# Reshaping a minibinder against yeast CSR1

A tryptophan sits on a helix in the CRAL-TRIO domain of CSR1, a phosphatidylinositol transfer protein from Saccharomyces cerevisiae. It offers a binder both a broad ring to lean on and an NH group to hydrogen bond with. This domain is our target, and the binder is a helical minibinder of 72 residues. All structures and binding effects here come from computation rather than measurement.

Target sequence: ETGVIKNLELQKATIQGYDNDMRPVILVRPRLHHSSDQTEQELEKFSLLVIEQSKLFFKENYPASTTILFDLNGFSMSNMDYAPVKFLITCFEAHYPESLGHLLIHKAPWIFNPIWNIIKNWLDPVVASKIVFTKNIDELHKFIQPQYIPRYLGGENDNDL

Starting binder: NRRRRIRRLRRRVLRRLRRAFPDRRFDLGDGDDPDEEAVLEFMLEQLQNGEEGARIALAFLEGLVAHRRARQ

Structure prediction before any mutation:
Amino acid sequence: ETGVIKNLELQKATIQGYDNDMRPVILVRPRLHHSSDQTEQELEKFSLLVIEQSKLFFKENYPASTTILFDLNGFSMSNMDYAPVKFLITCFEAHYPESLGHLLIHKAPWIFNPIWNIIKNWLDPVVASKIVFTKNIDELHKFIQPQYIPRYLGGENDNDL
Amino acid sequence: NRRRRIRRLRRRVLRRLRRAFPDRRFDLGDGDDPDEEAVLEFMLEQLQNGEEGARIALAFLEGLVAHRRARQ
């Protein structure tokens, strides 16, 4: 419980804006994650909380699904804990298989490649097919309009992060 | 002494990987990668965690080799 509150305060995973089909976007920032901040059980509960909160933002007459944006800018060996990525993805796979829209992996450094090779072996092929790597803001615009992308990523969203 | 430490880490990693996967051949290649020391330390840490740790360490070896080939 303490670890769940600490993760909320650090804003590691927040709901920020909408994708091009008006799905709410969960912005995840792995560079803010430290394995010492929570137990694995607390991280799983935090992931479920964030996913359930995203449902409150579903728009009438638009898909009832959520897009995840993993912002890996600045991700380094000091953040080498793949648990948050694993738990969020597997929560969707286990509990909400029809509720995942896009899973965007933005600005992944090369050190993420071995993490991805491990994770993809755990994934249902349907979930794996929804994963897209984006290298820059132009590729990200194919999925999320500038007004919904935070300014620090090169968008126009003025929300304080 | 950083180069000497990296050479020592490489030897330790390769020795443990060969023990865990005796039928595999391992080649780290040559290169000056600023992340290598931290990656090798992480791999040694994972190699202490049994079969799962060995698989994680192998994935990182393959990632490092692929990264070096891409840089030429």

The tryptophan is the target's Trp110, part of a largely hydrophobic site with Met77, Met80, Tyr82, Ile111, Pro114, Ile115 and Ile118. The starting binder meets it with Asp35, Ala38, Val39 and Phe42 on helix 2, and Ile56, Ala59, Phe60, Leu64 and His67 on helix 3. Below, residues numbered up to 72 are the binder's, and higher numbers are the target's. Each design modifies the best design so far.

## 1. F60L and G63A

With F60L and G63A, predicted binding is weaker than for the starting binder. Both positions are on helix 3, where Phe60 rests against the target's Met80 and Pro114 and Gly63 grazes Trp110. Leucine gives up the flat ring and alanine adds a methyl group, but the new complex is too uncertain to show which matters. Neither swap is kept.

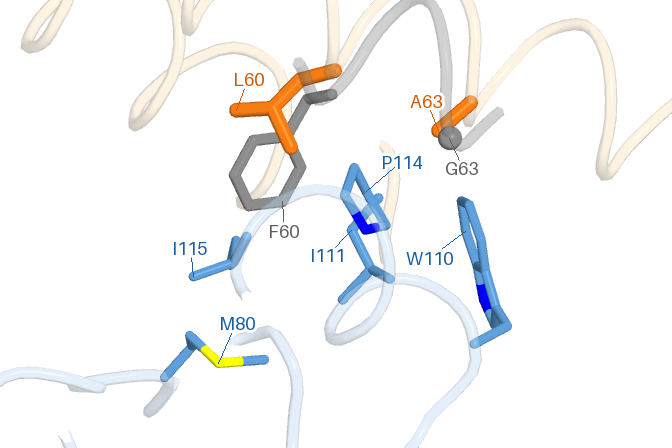
F60L and G63A, with old side chains in gray, new ones in orange, and target residues including Met80, Trp110 and Pro114 in blue. In every panel, a dashed line is a polar contact in that particular model; the discussion ignores those that don't recur across predictions.

## 2. D35E and F60W

D35E and F60W together make the modelled interaction much stronger. On helix 2, Asp35 hydrogen bonds to the target's Trp110. The longer Glu35 instead reaches the backbone of Met77 and lies against Ser76, Met77 and Ile111, while the binder's Asp33 takes over the bond to Trp110.

Trp60 keeps phenylalanine's contacts with Met80 and Pro114, adds Met77 and Ile115, and hydrogen bonds to Tyr82, which Ile56 no longer touches. A large ring with a polar NH seems well suited to a greasy patch bordered by a tyrosine, though the gain belongs to the pair. This becomes the best design so far.

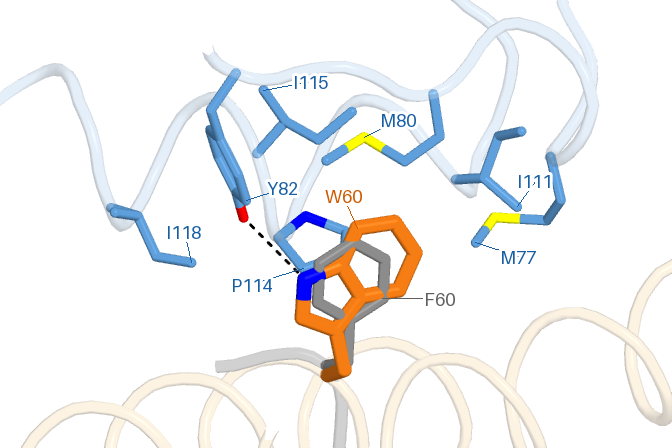
F60W among the target's Met77, Met80, Tyr82, Pro114 and Ile115.

## 3. A59V and W60F

Combining A59V with W60F gives much lower predicted affinity. On helix 3, Val59 adds the target's Pro114 to alanine's contact with Ile118. Phe60 keeps the tryptophan's hydrophobic partners and even picks up Ile118, but cannot hydrogen bond to Tyr82. The extra packing apparently does not make up for what the indole ring supplies, although valine may carry its own cost. Design 2 stays.

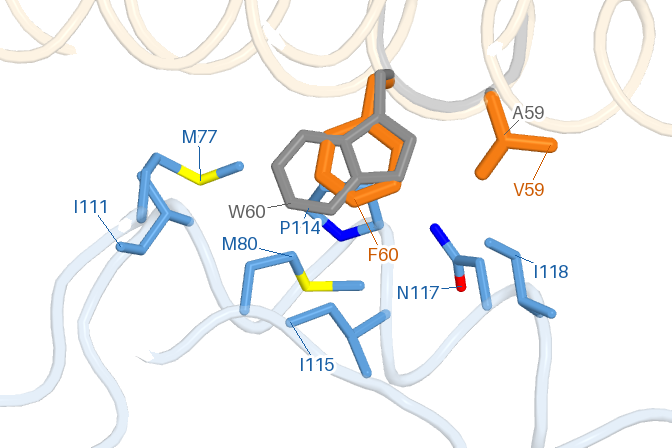
W60F and A59V beside the target's Met77, Met80, Pro114, Ile115 and Ile118.

## 4. D23N and W60F

The pair D23N and W60F is strongly disfavored by the calculation. Position 23 lies in a binder loop and has no lasting target contact as either residue, which points to position 60. There, phenylalanine loses the target's Ile115 and the bond to Tyr82, and elsewhere Asp33 lets go of Trp110. Both swaps are dropped.

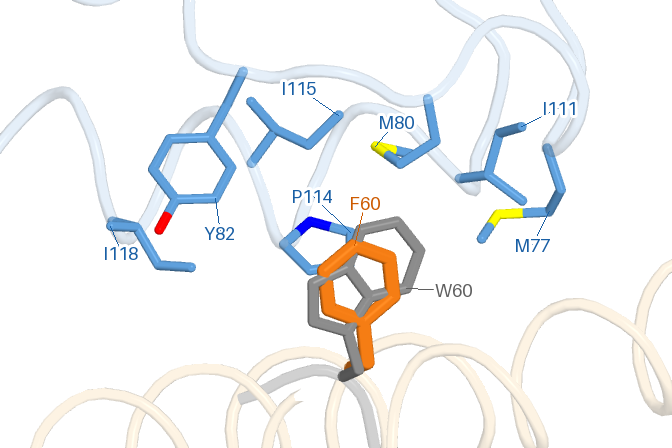
W60F with the target's Met77, Met80, Tyr82, Pro114 and Ile115.

## 5. L64V and H67F

Predicted binding with L64V and H67F is far weaker. Leu64 and His67, on successive turns of helix 3, both lean on the target's Trp110. Valine is shorter than leucine and less comfortable in a helix, while phenylalanine lacks histidine's polar nitrogens. Either could unsettle this end of the interface, but there is no reliable pose to check. Design 2 remains the base.

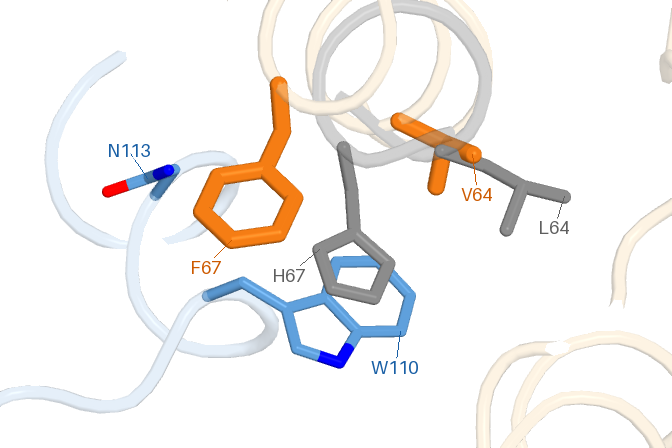
H67F and L64V near the target's Trp110 and Asn113.

## 6. A38D and I56Y

A38D and I56Y leave predicted affinity about the same. Asp38 on helix 2 touches the target's Met77 just as alanine does. Tyr56 on helix 3 keeps Ile118 and adds Tyr82, which Phe42 now meets too. Meanwhile, Asp33 loses its hydrogen bond to Trp110, and Glu35 its bond to the Met77 backbone. The gains and losses may simply cancel, and the swaps are not carried forward.

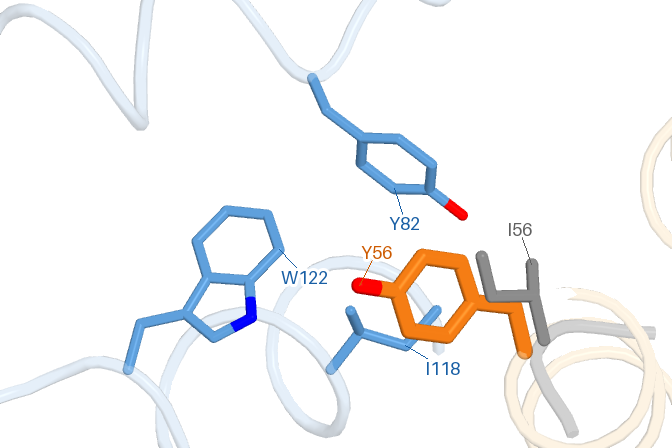
I56Y next to the target's Tyr82, Ile118 and Trp122.

## 7. E35T and F42K

After E35T and F42K, both on helix 2, the modelled interaction gets much weaker. The binder has no dependable placement, so the old contacts are our only guide. Threonine is probably too short to reach the target's Met77 backbone as Glu35 does, and lysine brings a charge to where Phe42 nestles against Met77 and Met80. We keep design 2.

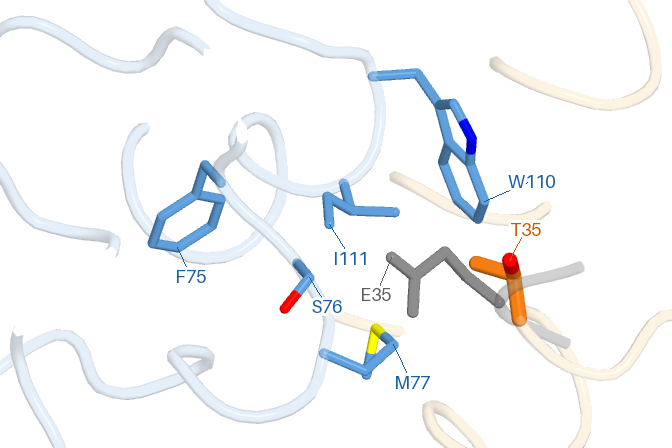
E35T with the target's Ser76, Met77, Trp110 and Ile111.

## 8. W60F and H67R

Pairing W60F with H67R lowers predicted affinity sharply. Arg67 still lies against the target's Trp110, and Phe60 still covers Met77, Met80, Pro114 and Ile115. Position 60 loses its bond to Tyr82, which finds another partner in the binder's Glu52. If position 60 is responsible, a bond from elsewhere seems a poor substitute for one from a well-packed ring. Neither swap stays.

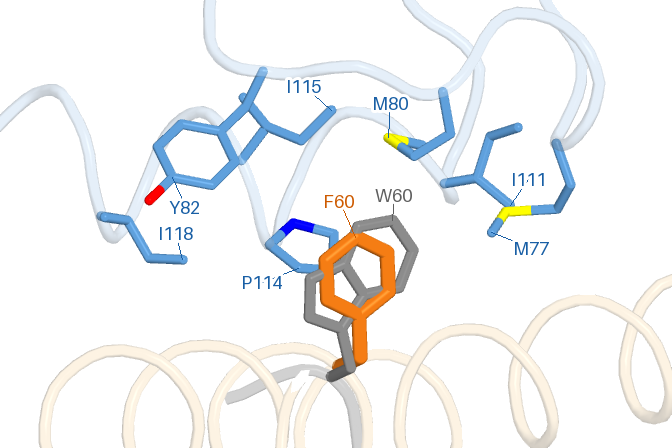
W60F facing the target's Met80, Tyr82, Pro114 and Ile115.

## 9. D33S and W60F

For D33S with W60F, predicted binding is much weaker. In the binder's loop, Ser33 gives up aspartate's hold on the target's Trp110, and Glu35 shifts from Met77 to bond with Trp110 instead. Phe60 touches Tyr82 without bonding to it and loses Ile115. W60F has now fared badly with four different partners, making it the likely common cause. Design 2 stands.

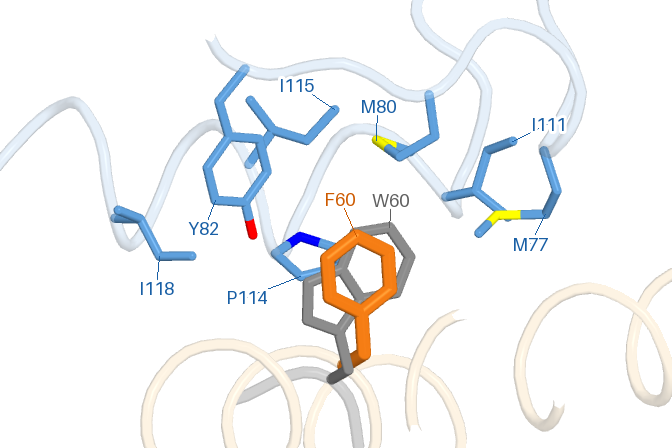
W60F and the surrounding target residues, including Met77, Tyr82 and Ile115.

## 10. E35T and G63A

E35T plus G63A is heavily disfavored by the calculation, and the resulting pose is unreliable. As in design 7, threonine takes away the reach and charge that Glu35 brings to the target's Ser76, Met77 and Ile111. Alanine adds bulk where Gly63 only brushes Trp110 and Pro114. Their effects cannot be separated here, and both are set aside.

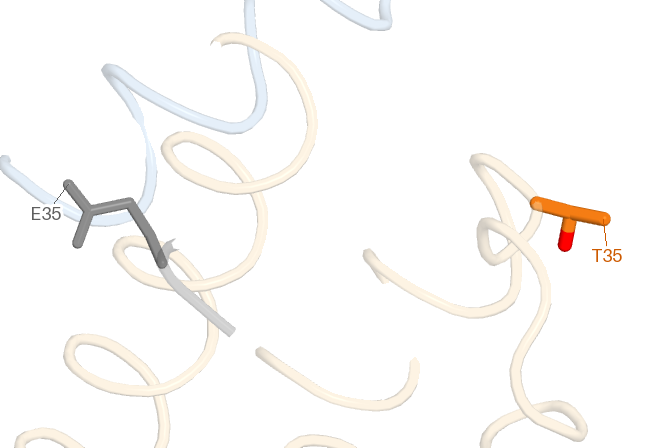
E35T, with the old binder laid onto the new pose and no target residue near enough to draw.

## 11. V39G and F42W

With V39G and F42W on helix 2, predicted affinity is far lower. Val39 sits against the target's Met77 and Trp110, whereas glycine hardly reaches Met77. Trp42 keeps both methionines and adds Ile115, but Trp60 trades Met80 for Trp110, and Asp33 leaves Trp110. Glycine may open a gap and loosen the helix, or the larger ring may crowd Trp60. Design 2 is still the best design so far.

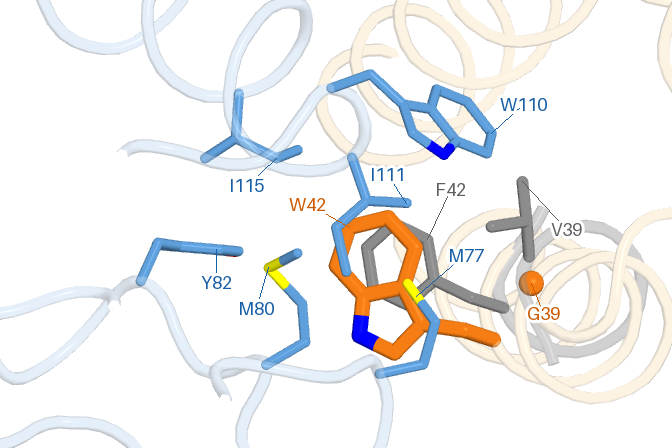
F42W and V39G against the target's Met77, Met80, Trp110 and Ile115.

## 12. R10I and E51P

With R10I and E51P, predicted binding is slightly stronger. Neither position 10 on helix 1 nor position 51 on helix 3 holds a steady target contact, before or after. At the interface, Glu35 replaces Asp33 as the hydrogen bond partner of the target's Trp110 and leaves Ser76. The contacts do not explain the small gain, but both swaps carry forward.

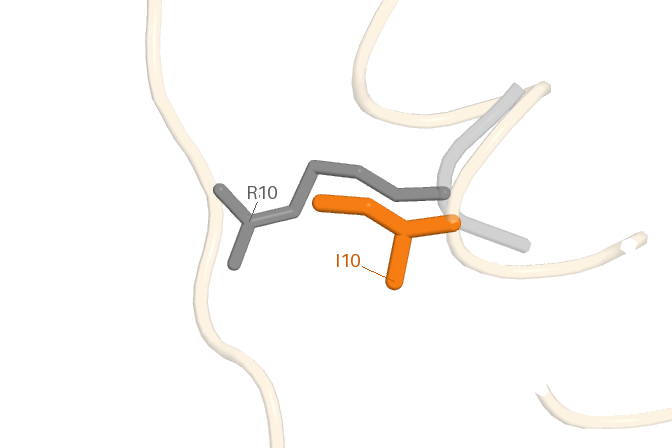
R10I, with no target residue close enough to be drawn.

## 13. I56D and G63A

I56D and G63A make the modelled interaction stronger. Ala63 settles against the target's Trp110 and Pro114, which glycine only skims. Asp56 keeps isoleucine's contact with Ile118, and Phe42 gains Tyr82.

A methyl group could fill a small gap and steady helix 3. Yet G63A also appears in the disfavored designs 1 and 10, so any benefit may depend on having both Glu35 and Trp60, and Asp56 may contribute as well. This is now the best design so far.

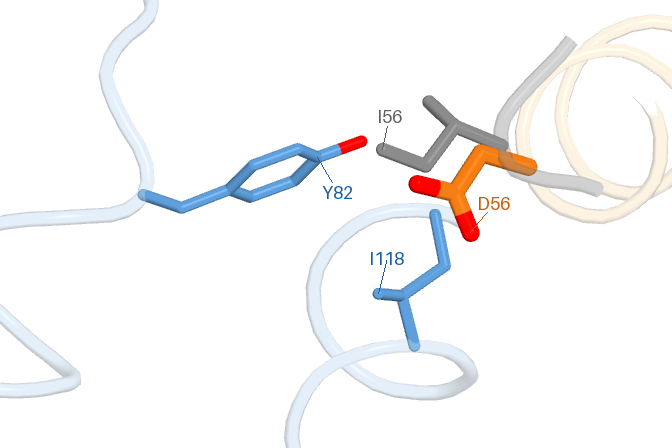
I56D beside the target's Tyr82 and Ile118.

## 14. Q46T and W60F

Q46T together with W60F brings a large drop in predicted affinity. On helix 2, threonine loses the faint contact between Gln46 and the target's Tyr82. Phe60 gains Ile118 but gives up Met80 and the Tyr82 hydrogen bond. That bond vanishes in every W60F design while the packing changes vary, so its loss is a consistent explanation. Design 13 stays.

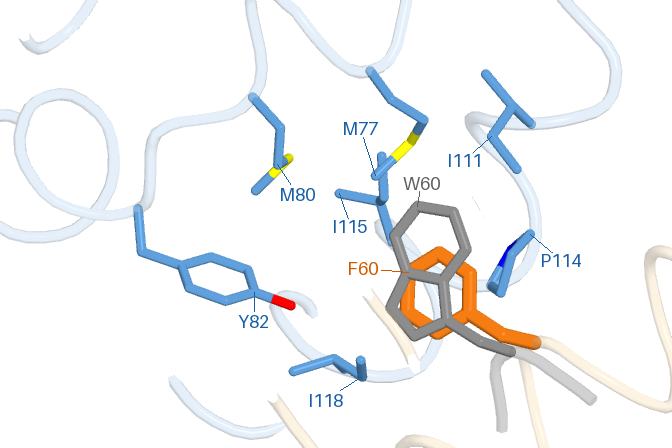
W60F amid the target's Met80, Tyr82, Ile111 and Ile118.

## 15. E35V and F42Y

Predicted binding after E35V and F42Y is much weaker, with no trustworthy pose. In the best design so far, Glu35 hydrogen bonds to the target's Trp110 and rests against Trp110 and Ile111. A valine side chain cannot make that bond. Tyrosine adds a hydroxyl where Phe42 meets Met77, Met80 and Tyr82, which could be costly to bury. Both swaps are discarded.

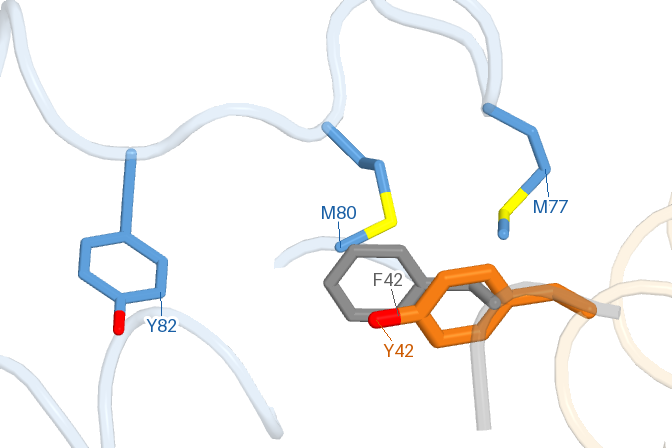
F42Y with the target's Met77, Met80 and Tyr82.

## 16. W60L and H67V

The helix 3 swaps W60L and H67V are strongly disfavored by the calculation. In design 13, Trp60 spans the hydrophobic patch and bonds to the target's Tyr82, while His67 both touches and hydrogen bonds to Trp110. The new placement is uncertain, but smaller aliphatic side chains can make neither bond and probably cover less surface. Neither is kept.

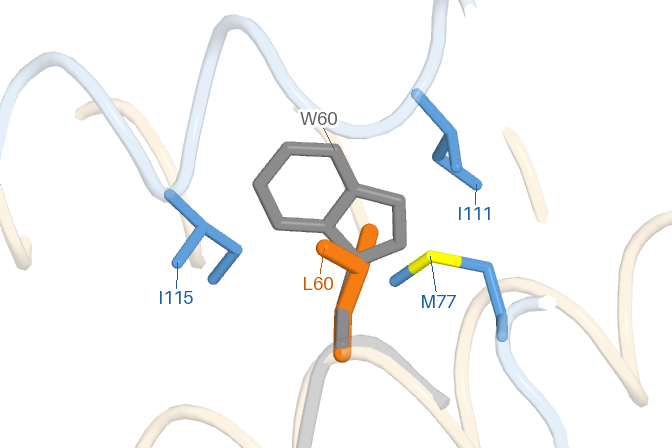
W60L near the target's Met77, Ile111 and Ile115, with the old binder laid onto the new pose.

## 17. E35L and A38V

With E35L and A38V, the modelled interaction gets far weaker, and no clear binding geometry emerges. Leucine lacks the carboxylate that Glu35 offers to the target's Trp110, and valine adds a branch where Ala38 fits against Met77. Threonine, valine and leucine at position 35 have all accompanied large losses, suggesting that an acidic side chain suits it. Design 13 holds.

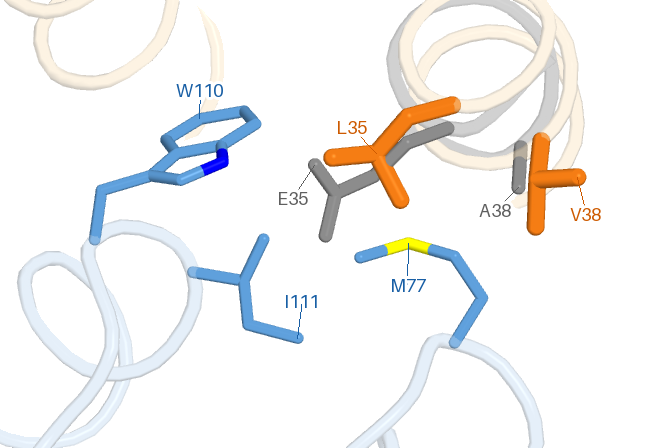
E35L and A38V by the target's Met77, Trp110 and Ile111.

## 18. Q46W and H67A

Q46W and H67A yield much lower predicted affinity. Tryptophan puts a bulky ring where Gln46 just reaches the target's Tyr82, and alanine removes the ring that His67 presents to Trp110. Crowding at one spot and a gap at the other are both plausible, but the pose is too doubtful to decide. The swaps are left behind.

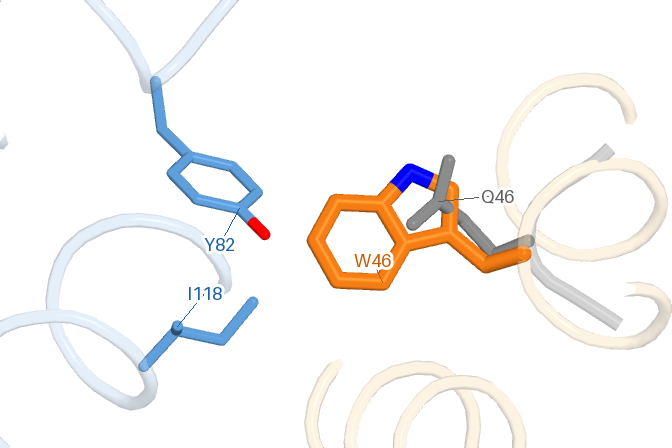
Q46W alongside the target's Tyr82 and Ile118.

## 19. F42M and H67M

F42M with H67M makes predicted binding far weaker. Flexible chains replace the rigid rings of Phe42, against the target's Met77, Met80 and Tyr82, and His67, against Trp110. Hydrophobic character alone may not replace their shape or histidine's hydrogen bond, though no reliable pose confirms this. Neither swap is adopted.

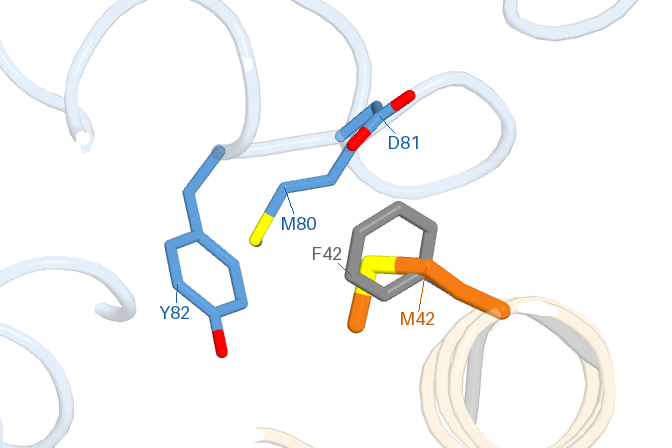
F42M near the target's Met80, Asp81 and Tyr82, with the old binder laid onto the new pose.

## What this target wants from a binder

Design 13 is the best overall. It carries R10I, D35E, E51P, I56D, F60W and G63A, with a confidently modelled interface and much stronger predicted binding than the start.

Final binder: NRRRRIRRLIRRVLRRLRRAFPDRRFDLGDGDDPEEEAVLEFMLEQLQNGPEGARDALAWLEALVAHRRARQ

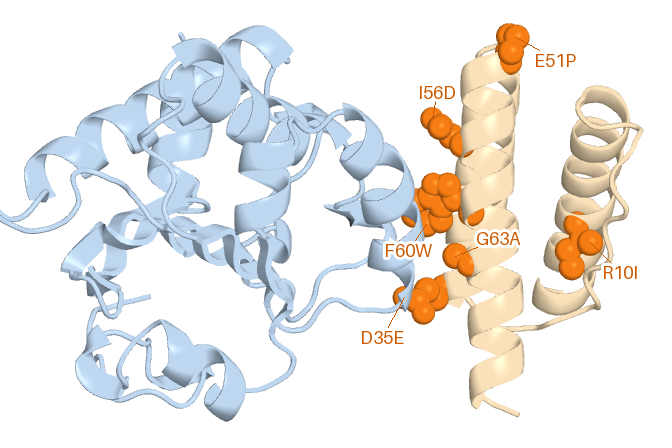
The whole final complex, with the target in pale blue, the binder in pale orange and side chains that differ from the start as orange spheres.

The predictions most clearly favor tryptophan at binder position 60, covering the target's Met77, Met80, Ile111, Pro114 and Ile115 while hydrogen bonding to Tyr82. They also favor surrounding the target's Trp110, with Glu35 and His67 supplying hydrogen bonds, and Val39, Ala63 and Leu64 supplying nonpolar contact. Phe42 lays a plain aromatic ring against the methionines and Tyr82, while the small Ala38 and Ala59 meet Met77 and Ile118 respectively. Position 56 looks tolerant, touching Ile118 as isoleucine, tyrosine or aspartate.

The calculations disfavor designs that shrink Trp60, remove the acid at position 35, strip Val39 to glycine, or replace Phe42 or His67. Because the swaps come in pairs, these preferences are inferences, firmest where several designs agree. Overall, the predictions favor close hydrophobic packing combined with side chains that can hydrogen bond to the target's Tyr82 and Trp110.